# Shaping a minibinder against a VOC family protein

The target is a VOC family protein from Micrococcales.

Target sequence: MISESTAVATFSTDSIDDAIAFYGTTLGLQVLGPDTVGVEDAMVVRAAGGTAAFIYLKDDHVPATHTVLTLLVDDLDAVVAELGRAGVKPELLEWTDEQGIARGVEGMPPSAWVKDPAGNWVCFTEADMALAGGAAAA

Starting binder sequence: SEVAADILFAIQHALRNYPFSPEERERIEELAEEIFEASREAPPSASEDEFLREVAPLVAEVRAITRAYKRERQ

Predicted structure:
Amino acid sequence: MISESTAVATFSTDSIDDAIAFYGTTLGLQVLGPDTVGVEDAMVVRAAGGTAAFIYLKDDHVPATHTVLTLLVDDLDAVVAELGRAGVKPELLEWTDEQGIARGVEGMPPSAWVKDPAGNWVCFTEADMALAGGAAAA
Amino acid sequence: SEVAADILFAIQHALRNYPFSPEERERIEELAEEIFEASREAPPSASEDEFLREVAPLVAEVRAITRAYKRERQ
Repeated sequence: MISESTAVATFSTDSIDDAIAFYGTTLGLQVLGPDTVGVEDAMVVRAAGGTAAFIYLKDDHVPATHTVLTLLVDDLDAVVAELGRAGVKPELLEWTDEQGIARGVEGMPPSAWVKDPAGNWVCFTEADMALAGGAAAA
Repeated sequence: SEVAADILFAIQHALRNYPFSPEERERIEELAEEIFEASREAPPSASEDEFLREVAPLVAEVRAITRAYKRERQ
């Protein structure tokens, strides 16, 4: 049944090696690269809830102009500090502060955006955590 | 089982997007079937690391084929 499906973000990159370094080393996520999946042109990114993304090499890659992956986090300020120590600065947008953090109107969770090495937009969103532990596990 | 699905999804992506020779395709498909069967036969208590170690020779062979394919067509 479609209603019972599990979603995985799927998007392209122009360099598998650069993506592995970013998602694995820089972001600290579990990455299943060519040594694990047996394919040179694809990789899998796992987060706490399991498989989060499938990333594939595309010779004519054009980065999307929209968010391709949103990661739900407990403490966005801590995540932004962690990113900074890894040399990653959130993008400065019209609605963000000087650290690149968007703190929306009441009821909107704090968010920050980064670009991966291929120019893809990745969002970190502070989740109301009734979701994060249970929904991700289910 | 989830890691098995991740591996098999990546292999199917390669089969779909690259015009392997019939021999290459047949061998990759055989290896994928063996990985799938290992996933089905795995003990319920097996960790992902244990599964990955079990299938490592199969994955290494898929990788050898895909690397040779890319090298030859460069």

All structures and binding effects described here are predicted by computation, not measured in a laboratory.

## The target's V37–D41 loop and nearby rings

What happens with A10F and A14I, in the binder's helix 1, where A10 rests on target V37 and A14 on target V39?

The design ranks far lower, and no reliable bound structure emerges. The alanines probably let the helix lie close to the target, leaving little room for bulk, though either mutation or both could be responsible.

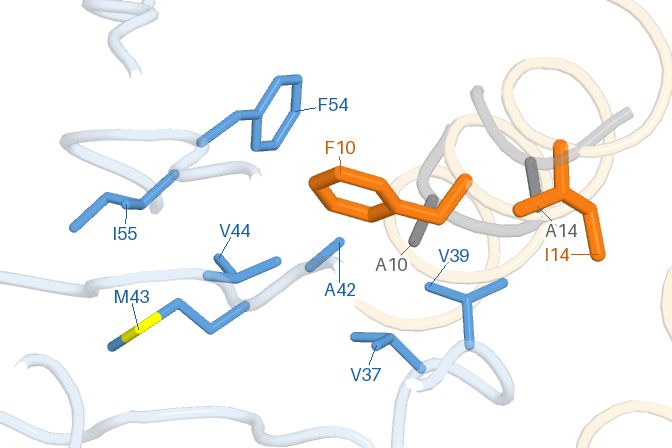
A10F and A14I near target V37, V39 and F54, with old side chains gray, new ones orange and target residues blue. Only one of the repeated predictions is pictured each time, with dashes for its possible hydrogen bonds; the discussion ignores those that don't recur across predictions.

In helix 3, binder R67 lies against target E40 and forms a salt bridge with it. How does R67N fare?

The ranking hardly moves, so R67 stays. N67 touches E40 without the charge pairing. Binder R73 gains a salt bridge to target D41, while binder V59 and V62 lose their loop contacts, so gains and losses may cancel.

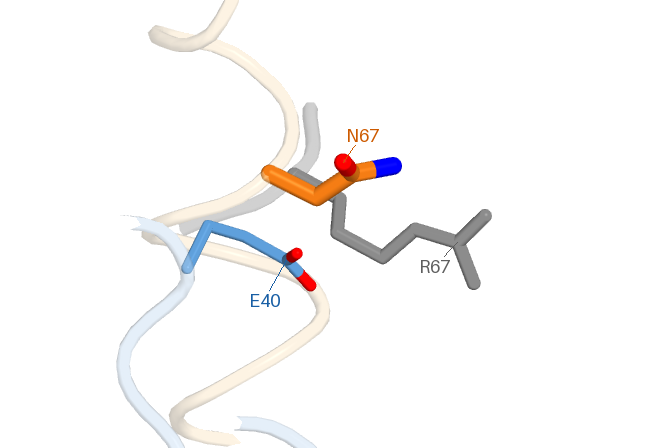
R67N beside target E40.

Binder H13, in helix 1, sits against the rings of target F54 and Y56. What does H13Y do?

It ranks about the same and is not kept. Y13 holds on to F54 but loses Y56, and binder A10 now touches target V39. The larger ring apparently brings no net gain in packing.

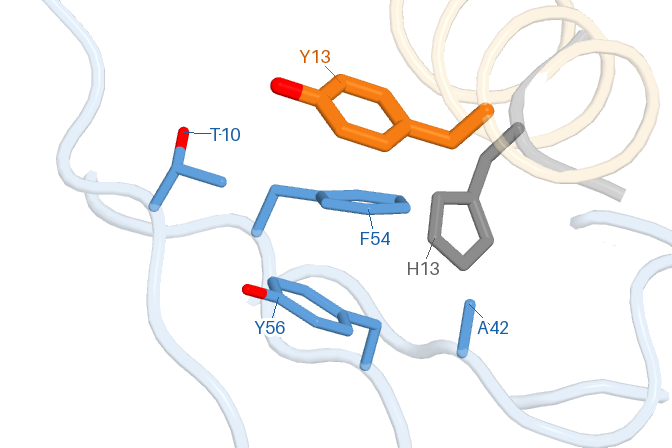
H13Y with target A42, F54 and Y56.

What follows from T66H in helix 3, where the threonine hydrogen-bonds to the backbone of target G38?

This trial ranks far higher and becomes the working design. H66 hydrogen-bonds to the backbone of target E40 instead and also lies against that residue. Histidine's longer reach and flat, polar ring probably let it supply both a hydrogen bond and a packing surface.

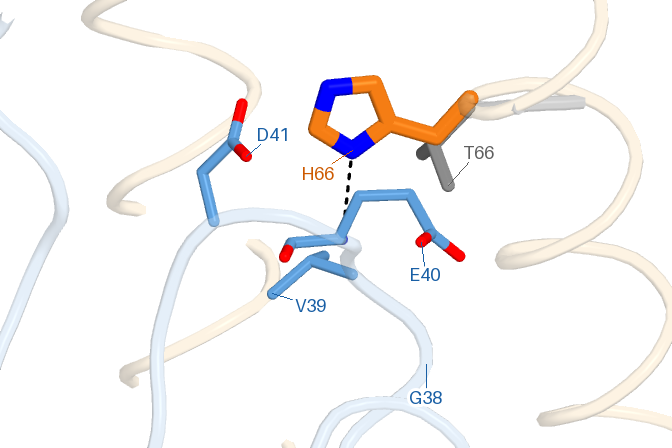
T66H beside target G38, V39, E40 and D41.

## Helix 3 and its partners in helix 1

Binder I7, in helix 1, touches target V37, and binder E48, in helix 3, forms a salt bridge with target R46. How do I7A and E48Y rank together?

They rank far worse. A7 only grazes V37, while Y48 lies on target L32 and R46 with no salt bridge. Lost hydrophobic cover, lost charge pairing or both may explain the drop, which a few new loop contacts do not offset.

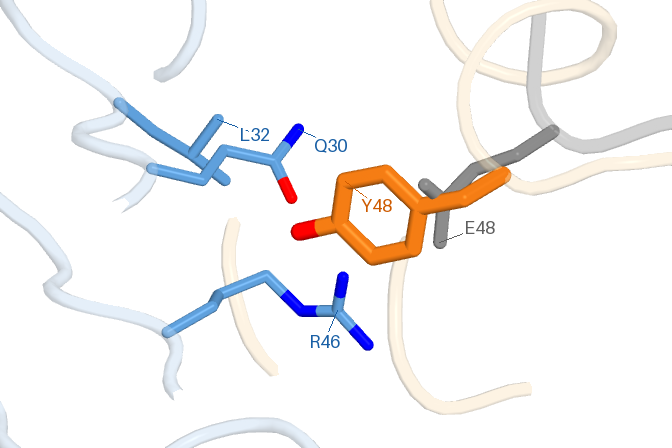
E48Y with target Q30, L32 and R46.

What if H13A replaces the binder histidine on target F54 and Y56, while H66Y replaces the one bonded to target E40's backbone?

The design is predicted to bind far worse. A13 makes no lasting contact. Y66 spreads across target V39, E40 and D41 and hydrogen-bonds to D41, but the backbone bond is gone, as is binder K70's contact with E40. Either mutation could be costly.

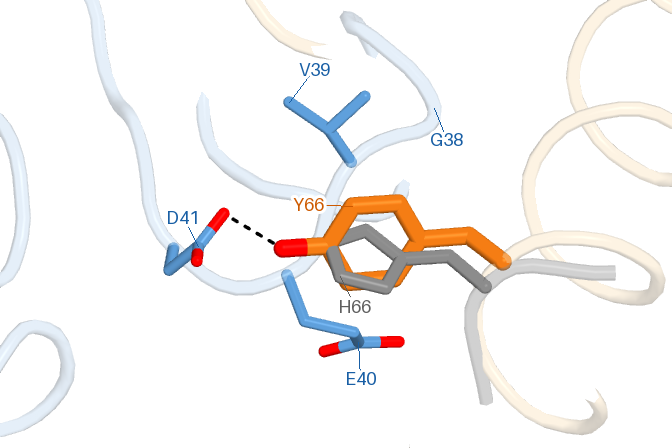
H66Y beside target V39, E40 and D41.

Binder R63, in helix 3, covers target P34, D35, G38 and E40, with a backbone-to-backbone hydrogen bond to G38 and a salt bridge to E40. What is the effect of R63Y?

It ranks lower. Y63 keeps the packing and backbone bond and adds target V39, but the salt bridge disappears and binder R67 stops packing on E40. This acidic stretch seems to prefer a flexible positive side chain.

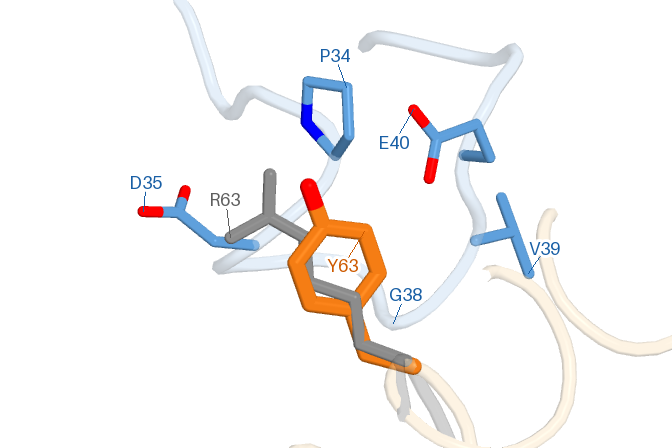
R63Y over target P34, D35, G38 and E40.

How does R63Y fare alongside K70Y, which replaces a helix 3 lysine that touches target E40 and pairs with target D41?

The pair ranks far below the working design. Y63 hydrogen-bonds to E40 and Y70 to D41, but both salt bridges are lost. Since R63Y alone costs less, K70Y appears to add harm here, perhaps through its bulk or by stripping more positive charge from beside the acidic loop.

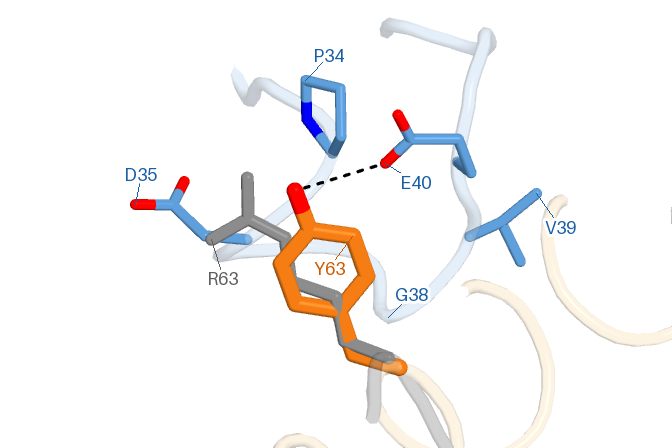
R63Y with target P34, D35, G38, V39 and E40.

## Helix 1 across the target's strands and loop

Binder F9, in helix 1, leans on target F54. What comes of F9M?

The ranking is essentially unchanged, and F9 stays. M9 also packs on F54, and binder H66 picks up target V39. A flexible hydrophobic side chain can apparently stand in for the ring.

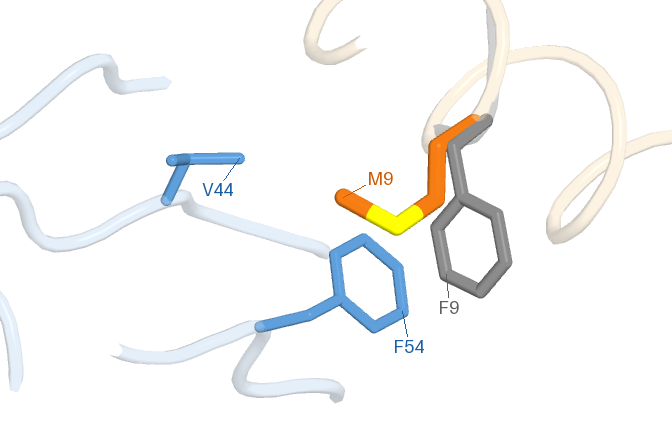
F9M near target V44 and F54.

What about F9I at that same F54 contact, combined with E48W at the binder's salt bridge to target R46?

This combination ranks worse. I9 still meets F54, and W48 covers target Q30, L32 and R46 without pairing charges. Both trials that put a ring at position 48 lose ground, suggesting that the acid matters, but each carries a second mutation.

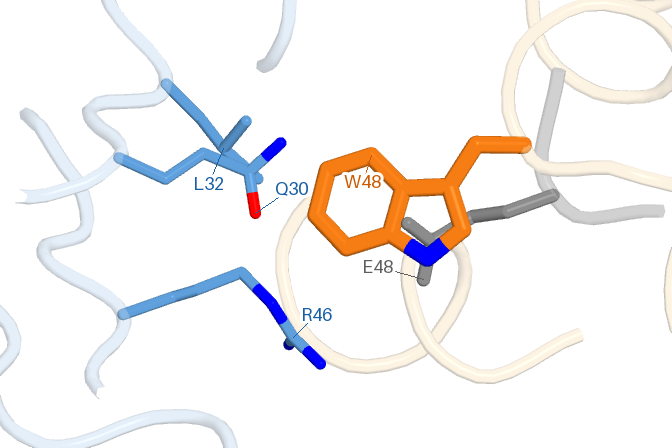
E48W against target Q30, L32 and R46.

Binder N17, in helix 1, has no consistent target contact, while V59, in helix 3, touches target T36 and G38. Where do N17K and V59T leave the design?

It ranks better, and both mutations join the working design. K17 reaches the backbone of target L57 with a hydrogen bond, T59 shifts onto target V37, and binder H66 adds target V39. Lysine's long reach is a plausible cause, but the mutations are not tested separately.

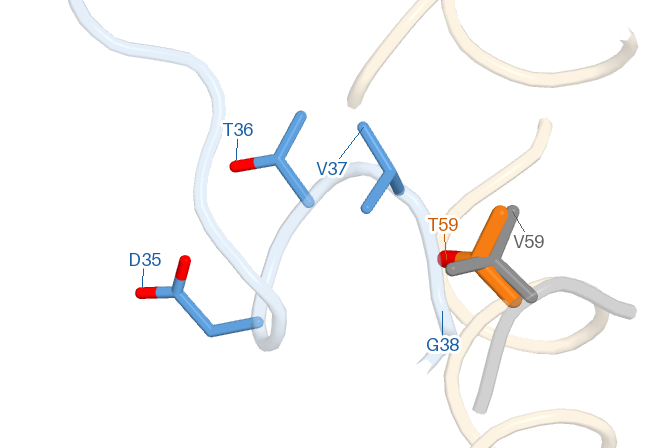
V59T beside target T36, V37 and G38.

In helix 1, binder I11 only brushes target V37 and V39. What does I11Y change?

The trial ranks far lower. Y11 packs on both valines and hydrogen-bonds to V37's backbone, yet binder A10 moves from V37 to V39 and binder V62 loses target G38. The ring may disturb how the loop sits between the helices, although the contacts alone hardly explain so large a drop.

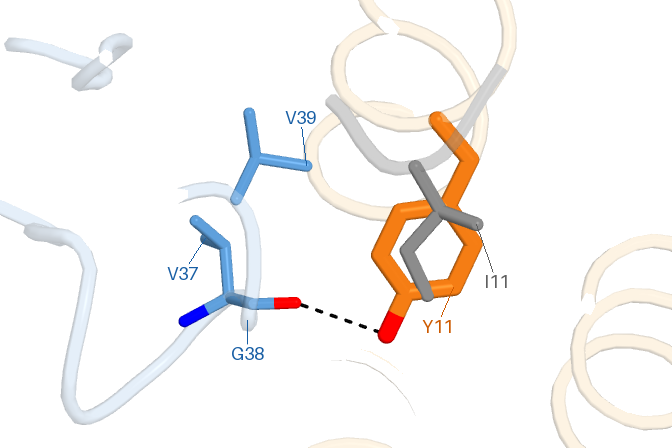
I11Y with target V37, G38 and V39.

Binder H13 touches target F54 and Y56, and Y18, in the loop after helix 1, hydrogen-bonds to target D41. How do H13F and Y18N perform?

The design is predicted to bind better, and both are carried forward. F13 keeps both rings and adds target D41 and A42, while N18 preserves the hydrogen bond. Binder K17 takes over the D41 salt bridge from K70. Phenylalanine, lacking tyrosine's hydroxyl, may fit this largely hydrophobic patch more snugly, though Y18N could share the credit.

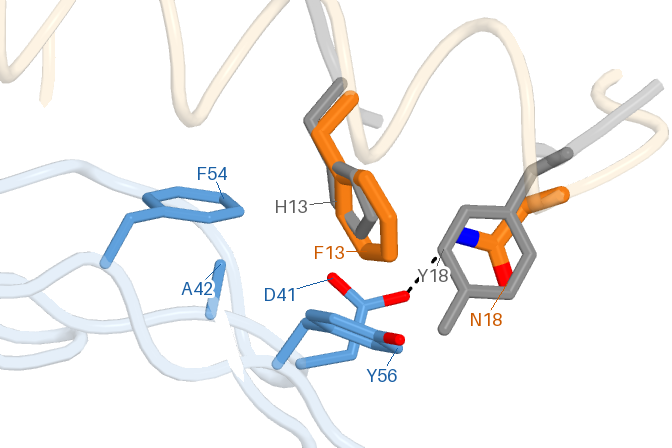
H13F and Y18N with target D41, A42, F54 and Y56.

## Around target R46, E40 and D41

Binder E2, early in helix 1, pairs with target R46, touches G50 and hydrogen-bonds to T51. Binder K70 now only rests on target E40. What results from E2H with K70E?

The design ranks about level, and neither is adopted. H2 retains just a faint contact with R46, and E70 puts a negative charge beside E40. Both changes look unfavorable, so the contacts do not explain the outcome; these outlying positions may simply contribute little.

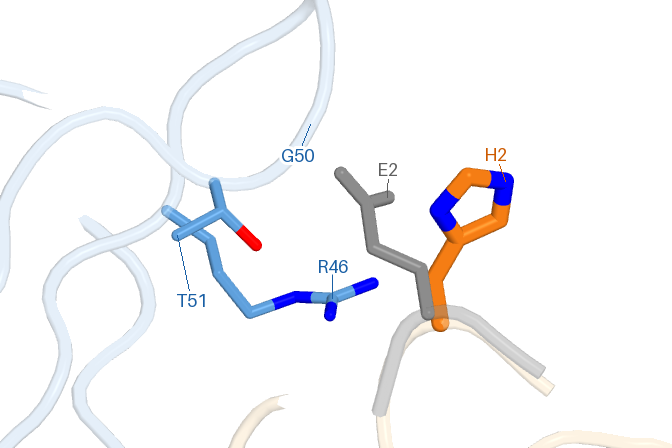
E2H near target R46, G50 and T51.

Binder V3, in helix 1, skims target L32 and R46, while R63 covers the target loop and pairs with E40. How do V3Y and R63I compare with the working design?

They rank lower. Y3 packs on target Q30, L32 and R46 and hydrogen-bonds to Q30, but binder E2 lets go of G50 and T51. I63 keeps the backbone bond to target G38 while losing D35 and the E40 salt bridge. That echoes R63Y, though V3Y may contribute.

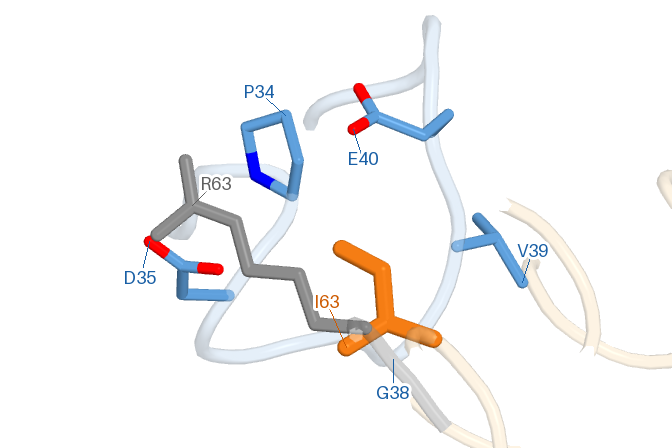
R63I over target P34, D35, G38 and E40.

Binder A10 rests on target V37, and K17 bonds to target D41 and the L57 backbone. What do A10K and K17D produce?

The design ranks far worse, with no dependable model of the complex. Lysine probably crowds a tight hydrophobic spot, and aspartate may repel D41, but their effects cannot be separated.

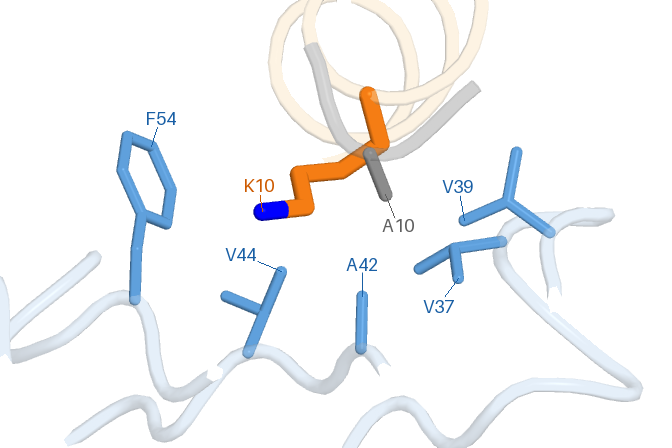
A10K near target V37, V39, A42, V44 and F54.

## What this target wants from a binder

The best design carries H13F, N17K, Y18N, V59T and T66H, and ranks far higher than the start.

Final binder sequence: SEVAADILFAIQFALRKNPFSPEERERIEELAEEIFEASREAPPSASEDEFLREVAPLTAEVRAIHRAYKRERQ

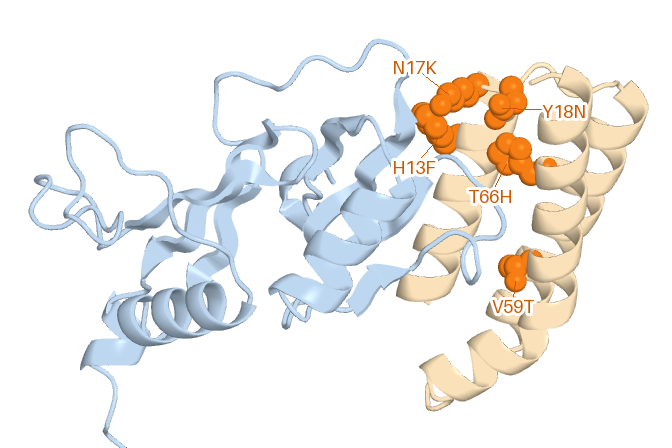
The whole final complex, with the target pale blue, the binder pale orange and side chains that differ from the start as orange spheres.

The predictions favor a binder that holds the target's P34–D41 loop between helices 1 and 3. The clearest evidence supports histidine at binder position 66, bonded to target E40's backbone, and arginine at 63, paired with E40's side chain. Lysine at 17 and asparagine at 18 engage target D41, and threonine at 59 touches target V37, though each arrives with another mutation.

On helix 1, the predictions favor phenylalanine at 13 against target F54 and Y56, phenylalanine or methionine at 9, isoleucine at 7, and alanines at 10 and 14 facing the loop's valines. Binder D6, never varied, anchors to target T51, and E48 seems worth keeping opposite target R46. Positions 2 and 67 appear more forgiving, as does 70 once K17 pairs with D41.

The changes to avoid, on these predictions, are added bulk around binder positions 10, 11 and 14 and the exchange of salt bridges for aromatic packing, since extra contacts often accompany a lower rank.